# A nanobody against a DUF4258 domain-containing protein

The starting design was a 123-residue nanobody (VHH) set against a DUF4258 domain-containing protein from a Candidatus Woesearchaeota archaeon. Every structure and binding outcome described here came from computation, with nothing measured.

Target, possibly a single domain of the protein: MKVPWNIHSVTLSATKHFAIDYMRPWSWDFNDLREAIARAYKITKEGKEKYEIYVQKRGYKKIIAAYYDTEKQLLCITGSQGGKRT

Starting nanobody: QVQLQESGGGLVQAGGSLRLSCAASGQTSSVDLYGWFRQAPGKEREFVALIITSNGGTYYADSVQGRFTISRDNAETTVYLQMNSLKPEDTAVYYCAAEQVLTAGRLEGDDYWGQGTQVTVSS

Backbone model:
């Protein structure tokens, strides 16, 4: 599916929940987050402005729930993991 | 500084409804979103719902999608969580939160939390 953002220029933001509960245990900064989303193997639209982004980092599958609005911000809200985290 | 006070919790039968309220006061103009989280005994805190202040956009956890609705009043001083079709697994302390989102240019944002309100759903 074609997405409405350019991953190389879109403003990435994160809820504090996503940053603390997902990015920090995953050892991701915002550069890591951008790289992971750029390499997403699946993106599904779950509503008007809601997306699920399927990525892999170091062999582990991760799902990022995101919101994209007309302010051209990609807000990462929460996540899940489809594999073991180490 | 933002102060949050939850109310509206209680005991309800399965299938019933409750509406939680979160009164916000203080420097609320800096808040990017309000959210509801919940924590059941012995479990990690769980995201429930959020509402974005700039455009009213909402997002829900899969476990509550279609049953719960987050909203704000016209004065934008109170955030609500309407909970319908309640199940025993919805039993938890519910927390209101106010957040500034993080970006590469803002790696530390303030967040503010209420003291929580208990919701108990009996079978």

Residues are numbered sequentially along each chain, without an antibody numbering scheme.

The nanobody's CDR3 loop lay along the target's Ser13 to Lys16 and reached the helical Phe30. In CDR2, Leu50, Ile52 and Tyr59 covered a patch that included the target's Tyr67, Leu75 and Ile77. The framework residues Phe37 and Phe47 rested against the target's His17.

Each candidate added one or more swaps to the working design, meaning the best design up to that point, and was compared with it.

## CDR3 beside the target's Ala14 and Lys16

Predicted affinity after Leu102Thr stood far below that of the working design. The binder's Leu102 had formed a backbone-to-backbone hydrogen bond with the target's Ala14 while its side chain leaned on Phe30. With threonine, the complex had no reliable pose. A shorter, more polar side chain probably could not replace leucine's hydrophobic contact.

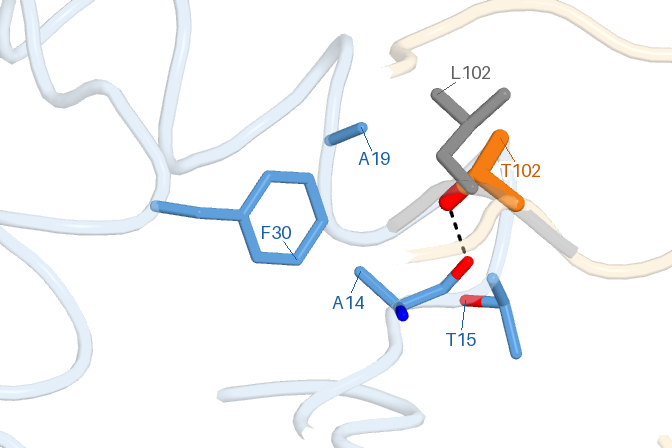
Leu102Thr near the target's Ala14, Thr15, Ala19 and Phe30, with the old side chain in gray, the new one in orange and target residues in blue. Here and below, any dashes link polar atoms that lie close in one sampled model; the discussion ignores those that don't recur across predictions.

With Leu102Trp in place, the binder was predicted to underperform the working design. Again, the complex could not be placed with confidence. Tryptophan is hydrophobic but also broad and rigid, which suggested that shape mattered beside the target's Phe30 as well as greasiness.

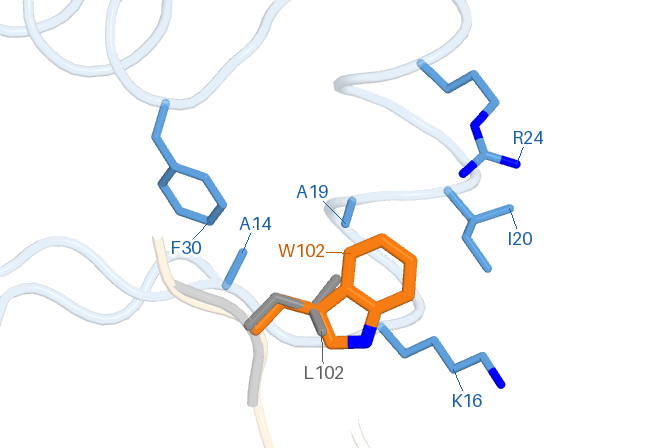
Leu102Trp with the target's Ala14, Lys16, Ile20, Arg24 and Phe30.

Checked in silico, Leu102Arg looked like a downgrade. Arginine kept the backbone bond to the target's Ala14 but left Phe30 and settled against Lys16, bringing positive charges together. Hydrogen bonds from the binder's Asn55 to the target's Asp69, and from its Gly109 backbone to Lys16, also disappeared. Repulsion and lost hydrophobic contact were both plausible causes.

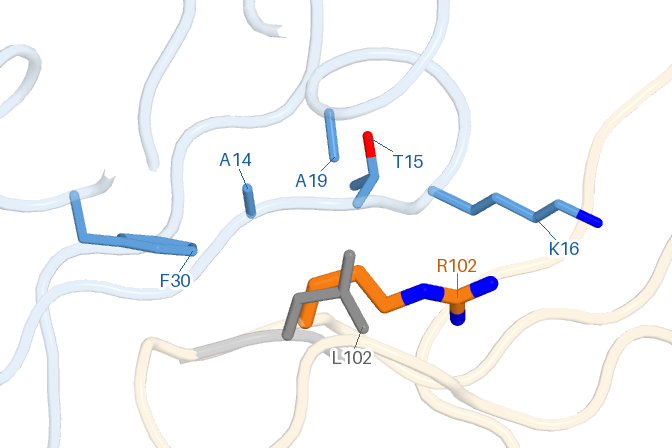
Leu102Arg with the target's Ala14, Lys16, Ala19 and Phe30.

Computed affinity following Glu99Tyr turned out lower. The binder's Glu99 had lain against the target's Lys16 and hydrogen-bonded to its backbone. Tyrosine only grazed Thr15 and Lys16, and the binder's Gly109 lost its bond to that lysine. The acidic side chain seemed to help organize the loop around Lys16.

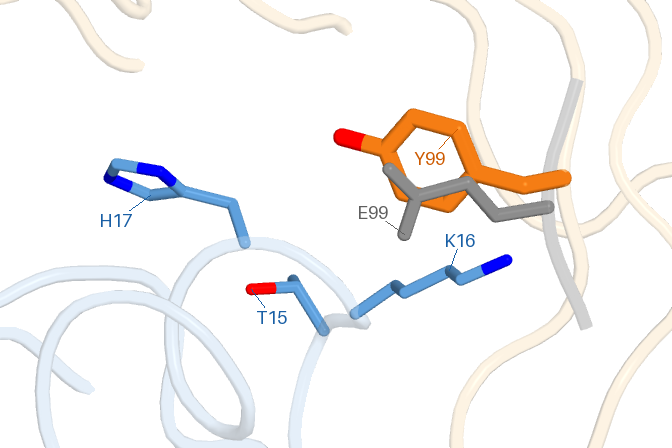
Glu99Tyr with the target's Thr15, Lys16 and His17.

The predicted effect of Glu99Met + Ala104Glu on binding was a reduction. In CDR3, Met99 made no lasting contact with the target, and Asp111 lost its salt bridge to the target's Lys16. Glu104 kept alanine's contact with the target's Phe30 and added a salt bridge to Arg34. Losses around Lys16 may have outweighed that gain, but this pair alone could not separate the swaps.

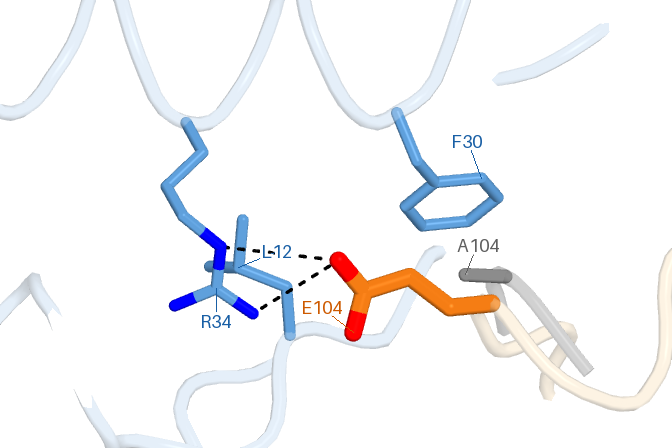
Ala104Glu with the target's Leu12, Phe30 and Arg34.

## CDR2 and the later part of CDR3

Modelled affinity after Ile52Leu + Leu107Pro stood above that of the working design, and both swaps were carried forward. In CDR2, Leu52 met the target's Tyr67 and Leu75 just as isoleucine had. In CDR3, Pro107 gave up leucine's contact with the target's Phe30 and found no steady partner.

The new contacts appeared elsewhere. The binder's Asn55 traded its hydrogen bond to the target's Asp69 for one to Glu49, and Leu102 reached the target's Lys16. The binder's Val101 and Thr103 stopped pressing against the target's Ser13, with Thr103 hydrogen-bonding to it instead. Proline restricts the backbone and may have reshaped the loop, although neither swap was tested alone.

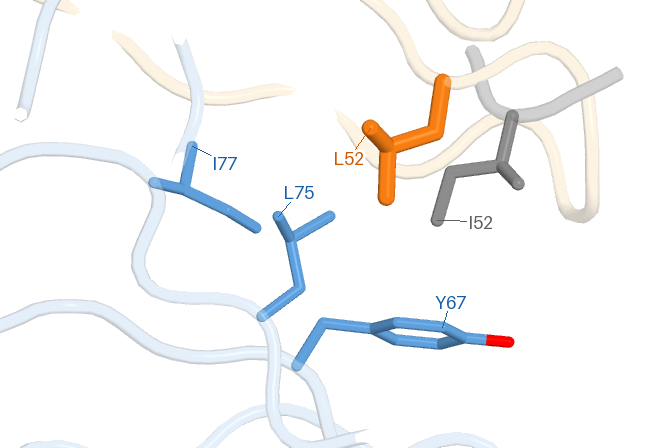
Ile52Leu with the target's Tyr67, Leu75 and Ile77.

With Asp110Ser in place, the binder was expected to roughly match the working design, so the swap was not kept. Both aspartate and serine at this CDR3 position merely brushed the target's Lys16. An acid so loosely engaged with the lysine apparently contributed little.

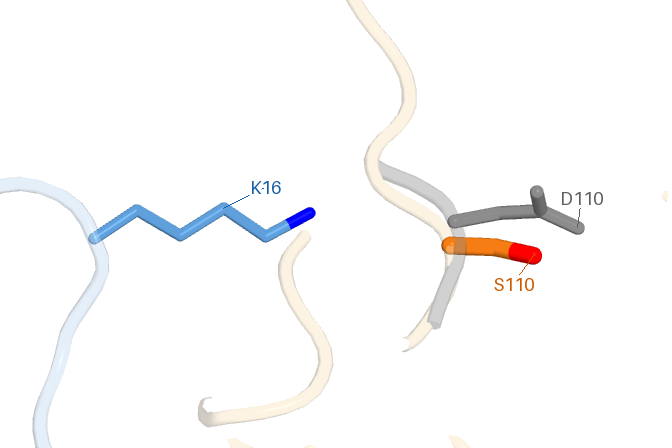
Asp110Ser with the target's Lys16.

## CDR3 along the target's Leu12 strand, and the hydrophobic patch

In the model, Ala104Val looked like a step down for binding. In the working design, the binder's Ala104 touched the target's Phe30 and shared a backbone hydrogen bond with Leu12. Valine kept the Phe30 contact but lost that bond, and the binder's Thr103 went from hydrogen-bonding with the target's Ser13 to simply resting on it. A side chain that branches close to the backbone may have disturbed the loop's alignment with the strand.

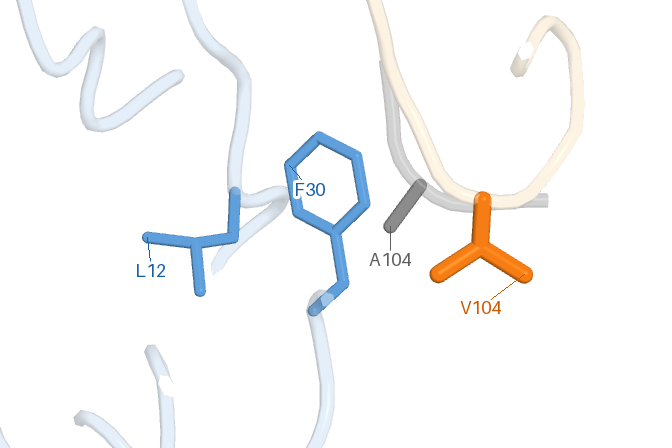
Ala104Val with the target's Leu12 and Phe30.

Predicted affinity following Val101Gln came out lower. The binder's Val101 had nestled against the target's Thr15 and Leu75. Glutamine kept Leu75 and hydrogen-bonded to the target's Gln73, but left Thr15. Elsewhere, the binder's Phe47 gained contact with the target's Ile77, while Asn55 lost its hold on Glu49 and Tyr67, and Thr103 lost its hydrogen bond to Ser13. The new polar contact apparently did not make up for valine's compact fit.

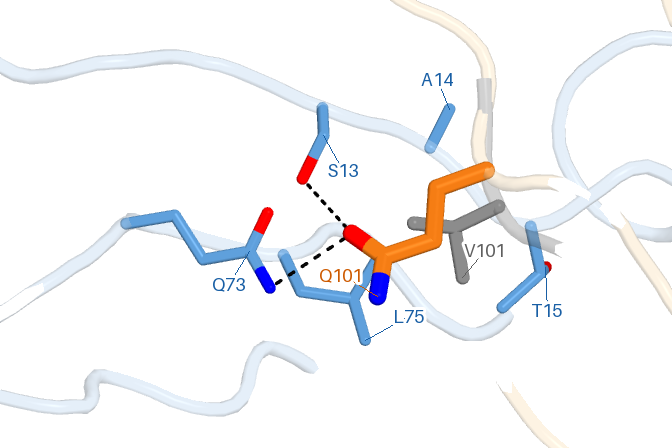
Val101Gln with the target's Ser13, Thr15, Gln73 and Leu75.

The computed effect of Leu52Asn + Val101Pro was a large reduction in binding. Both original binder residues had touched the target's Leu75, with Leu52 also meeting Tyr67 and Val101 meeting Thr15. No dependable pose remained. Asparagine brought a polar group to a hydrophobic patch and proline constrained the CDR3 backbone, so either or both could have been responsible.

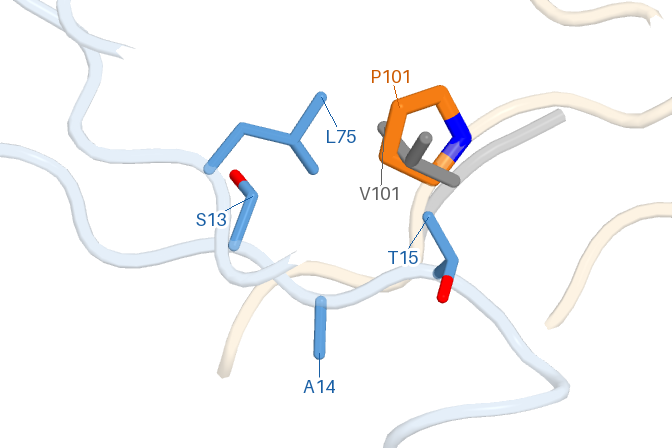
Val101Pro with the target's Ser13, Ala14, Thr15 and Leu75.

Expected affinity after Leu50Val + Ala104Tyr stood far below that of the working design. The shorter Val50 in CDR2 scarcely reached the target's Ile77. Tyr104 lay against the target's Phe30 and Asn31 and hydrogen-bonded to them, but lost the backbone bond to Leu12. The binder's Thr103 switched its hydrogen bond from the target's Ser13 to the Leu12 backbone, and framework Arg45 gained a salt bridge to the target's Asp21. The new contacts therefore came with a rearranged interface and did not signal a better design, though the share of each swap stayed unknown.

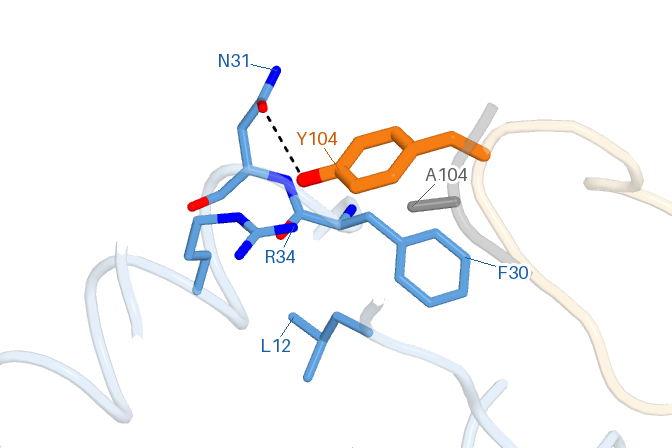
Ala104Tyr with the target's Leu12, Phe30, Asn31 and Arg34.

## CDR3 facing the target's Phe30 and Arg34

With Leu102Pro in place, the binder was predicted to fall far short of the working design. Leucine's backbone bond to the target's Ala14 and its contacts with Lys16 and Phe30 gave way to an uncertain pose. Proline has no backbone NH and reaches less far than leucine, so it plausibly compromised both kinds of interaction.

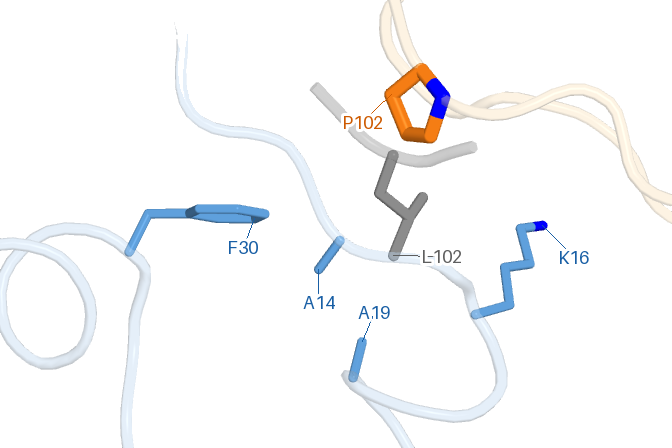
Leu102Pro with the target's Ala14, Lys16, Ala19 and Phe30.

Checked computationally, Leu102Gly looked like a severe downgrade. This complex also lacked a trustworthy pose. Glycine can still form backbone hydrogen bonds, but it adds flexibility and offers no side chain to the target's Lys16 and Phe30. Together, the swaps at this position suggested that leucine's size, shape and nonpolar character all mattered.

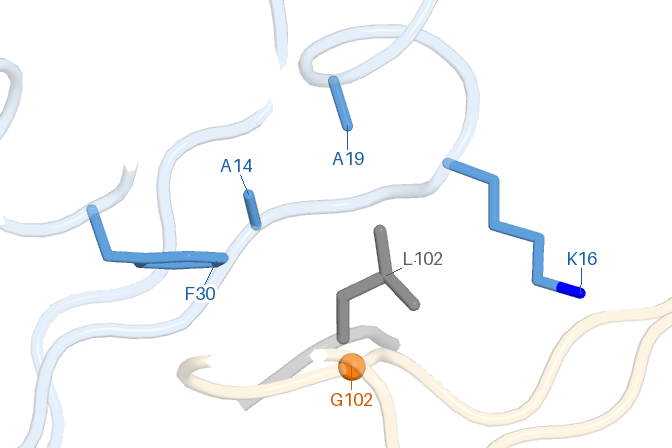
Leu102Gly with the target's Ala14, Lys16, Ala19 and Phe30.

Modelled affinity following Ala104Glu turned out higher, and the swap joined the working design. Glutamate preserved alanine's backbone bond to the target's Leu12 and its contact with Phe30. It added packing and further hydrogen bonding with Leu12, plus a salt bridge to Arg34. Its flexible stem seemed able to reach that charge without pulling the loop off the strand. This pointed toward Glu99Met as the liability in the earlier pair, although the rest of the design had changed in between.

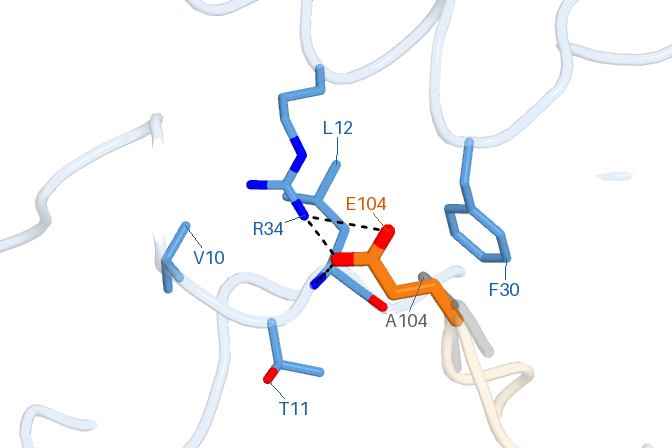
Ala104Glu with the target's Val10, Thr11, Leu12, Phe30 and Arg34.

## The CDR3 periphery and the patch around the target's Ile77

The predicted effect of Gln100Arg on binding was an improvement, and it was carried forward. Both glutamine and arginine at this CDR3 position only skimmed the target's Lys16, so direct contacts did not explain the result. In CDR2, Leu52 settled more firmly on the target's Leu75 and Tyr59 gained Ile64, while Leu52 and Asn55 both left Tyr67. Any benefit was probably indirect.

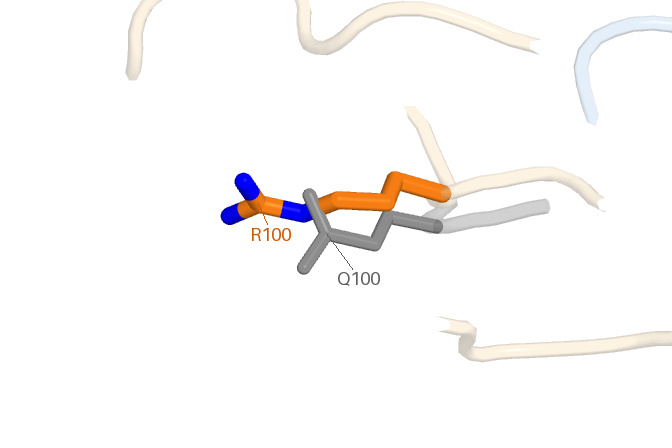
Gln100Arg, with no target residue near enough to be drawn.

Computed affinity after Leu50Arg + Thr103Ile stood far below that of the working design, and neither swap was kept. In CDR2, Arg50 abandoned the target's Ile77 for His17, while the binder's Phe37 lost its own contact with that histidine. In CDR3, Ile103 replaced threonine's contact with the target's Ser13 with glancing touches there and nearby. The binder's Leu52 regained the target's Tyr67, but Tyr59 lost Ile64. A long, charged residue may have disrupted the hydrophobic patch, though the isoleucine could also have contributed.

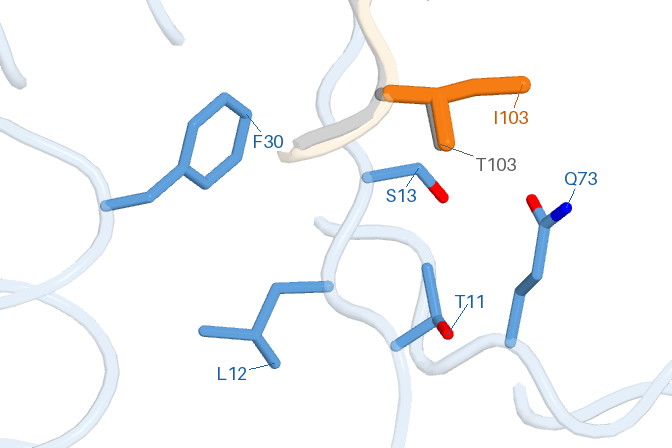
Thr103Ile with the target's Thr11, Leu12, Ser13, Phe30 and Gln73.

## The resulting interface

The best design overall carried Ile52Leu + Gln100Arg + Ala104Glu + Leu107Pro. It was predicted to bind far better than the starting nanobody, and its interface was modelled with confidence.

Final nanobody: QVQLQESGGGLVQAGGSLRLSCAASGQTSSVDLYGWFRQAPGKEREFVALILTSNGGTYYADSVQGRFTISRDNAETTVYLQMNSLKPEDTAVYYCAAERVLTEGRPEGDDYWGQGTQVTVSS

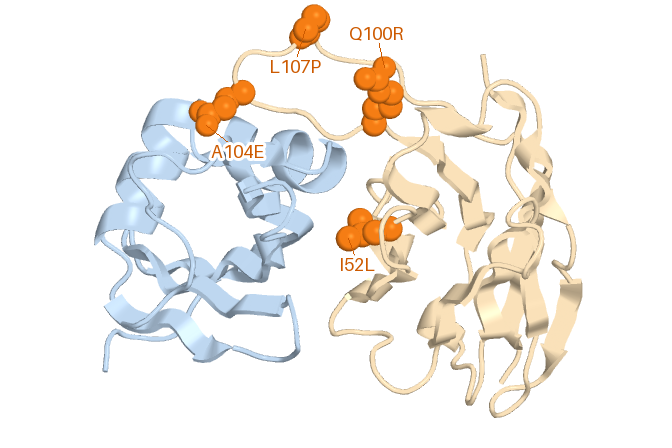
The whole final complex, with the target in pale blue, the binder in pale orange and side chains that differ from the start as orange spheres.

## What this target wants from a binder

The predictions favored a CDR3 that held its backbone against the target's Leu12 and Ala14. Binder position 102 needed leucine beside the target's Phe30 and Lys16, as every alternative tried there fared worse. Position 104 did best with glutamate, which kept the backbone pairing and reached the target's Arg34. Position 101 suited a compact valine against the target's Thr15 and Leu75, and threonine remained at 103 beside Ser13.

Around the target's Lys16, the models favored keeping the binder's Glu99, although it was not among the final design's main contacts. The binder's Glu108, Gly109 and Asp111 met that lysine directly, while position 110 tolerated serine. Arg100 was favored for unclear reasons, and Pro107 was supported only in combination with Leu52.

Outside CDR3, the favored design laid nonpolar and aromatic side chains, Leu50, Leu52 and Tyr59, over the target's Ile64, Leu75 and Ile77. Its Asn55 hydrogen-bonded to the target's Glu49, and its Phe37 and Phe47 stayed against His17, though these three residues were never varied.

The predictions argued against a positive charge at binder position 102, valine at 104, and glutamine at 101. From paired swaps only, they also cautioned against tyrosine at 104 and against shortening the CDR2 leucines or making them polar. New hydrogen bonds and salt bridges looked most useful when they left the existing backbone pairing and hydrophobic fit intact.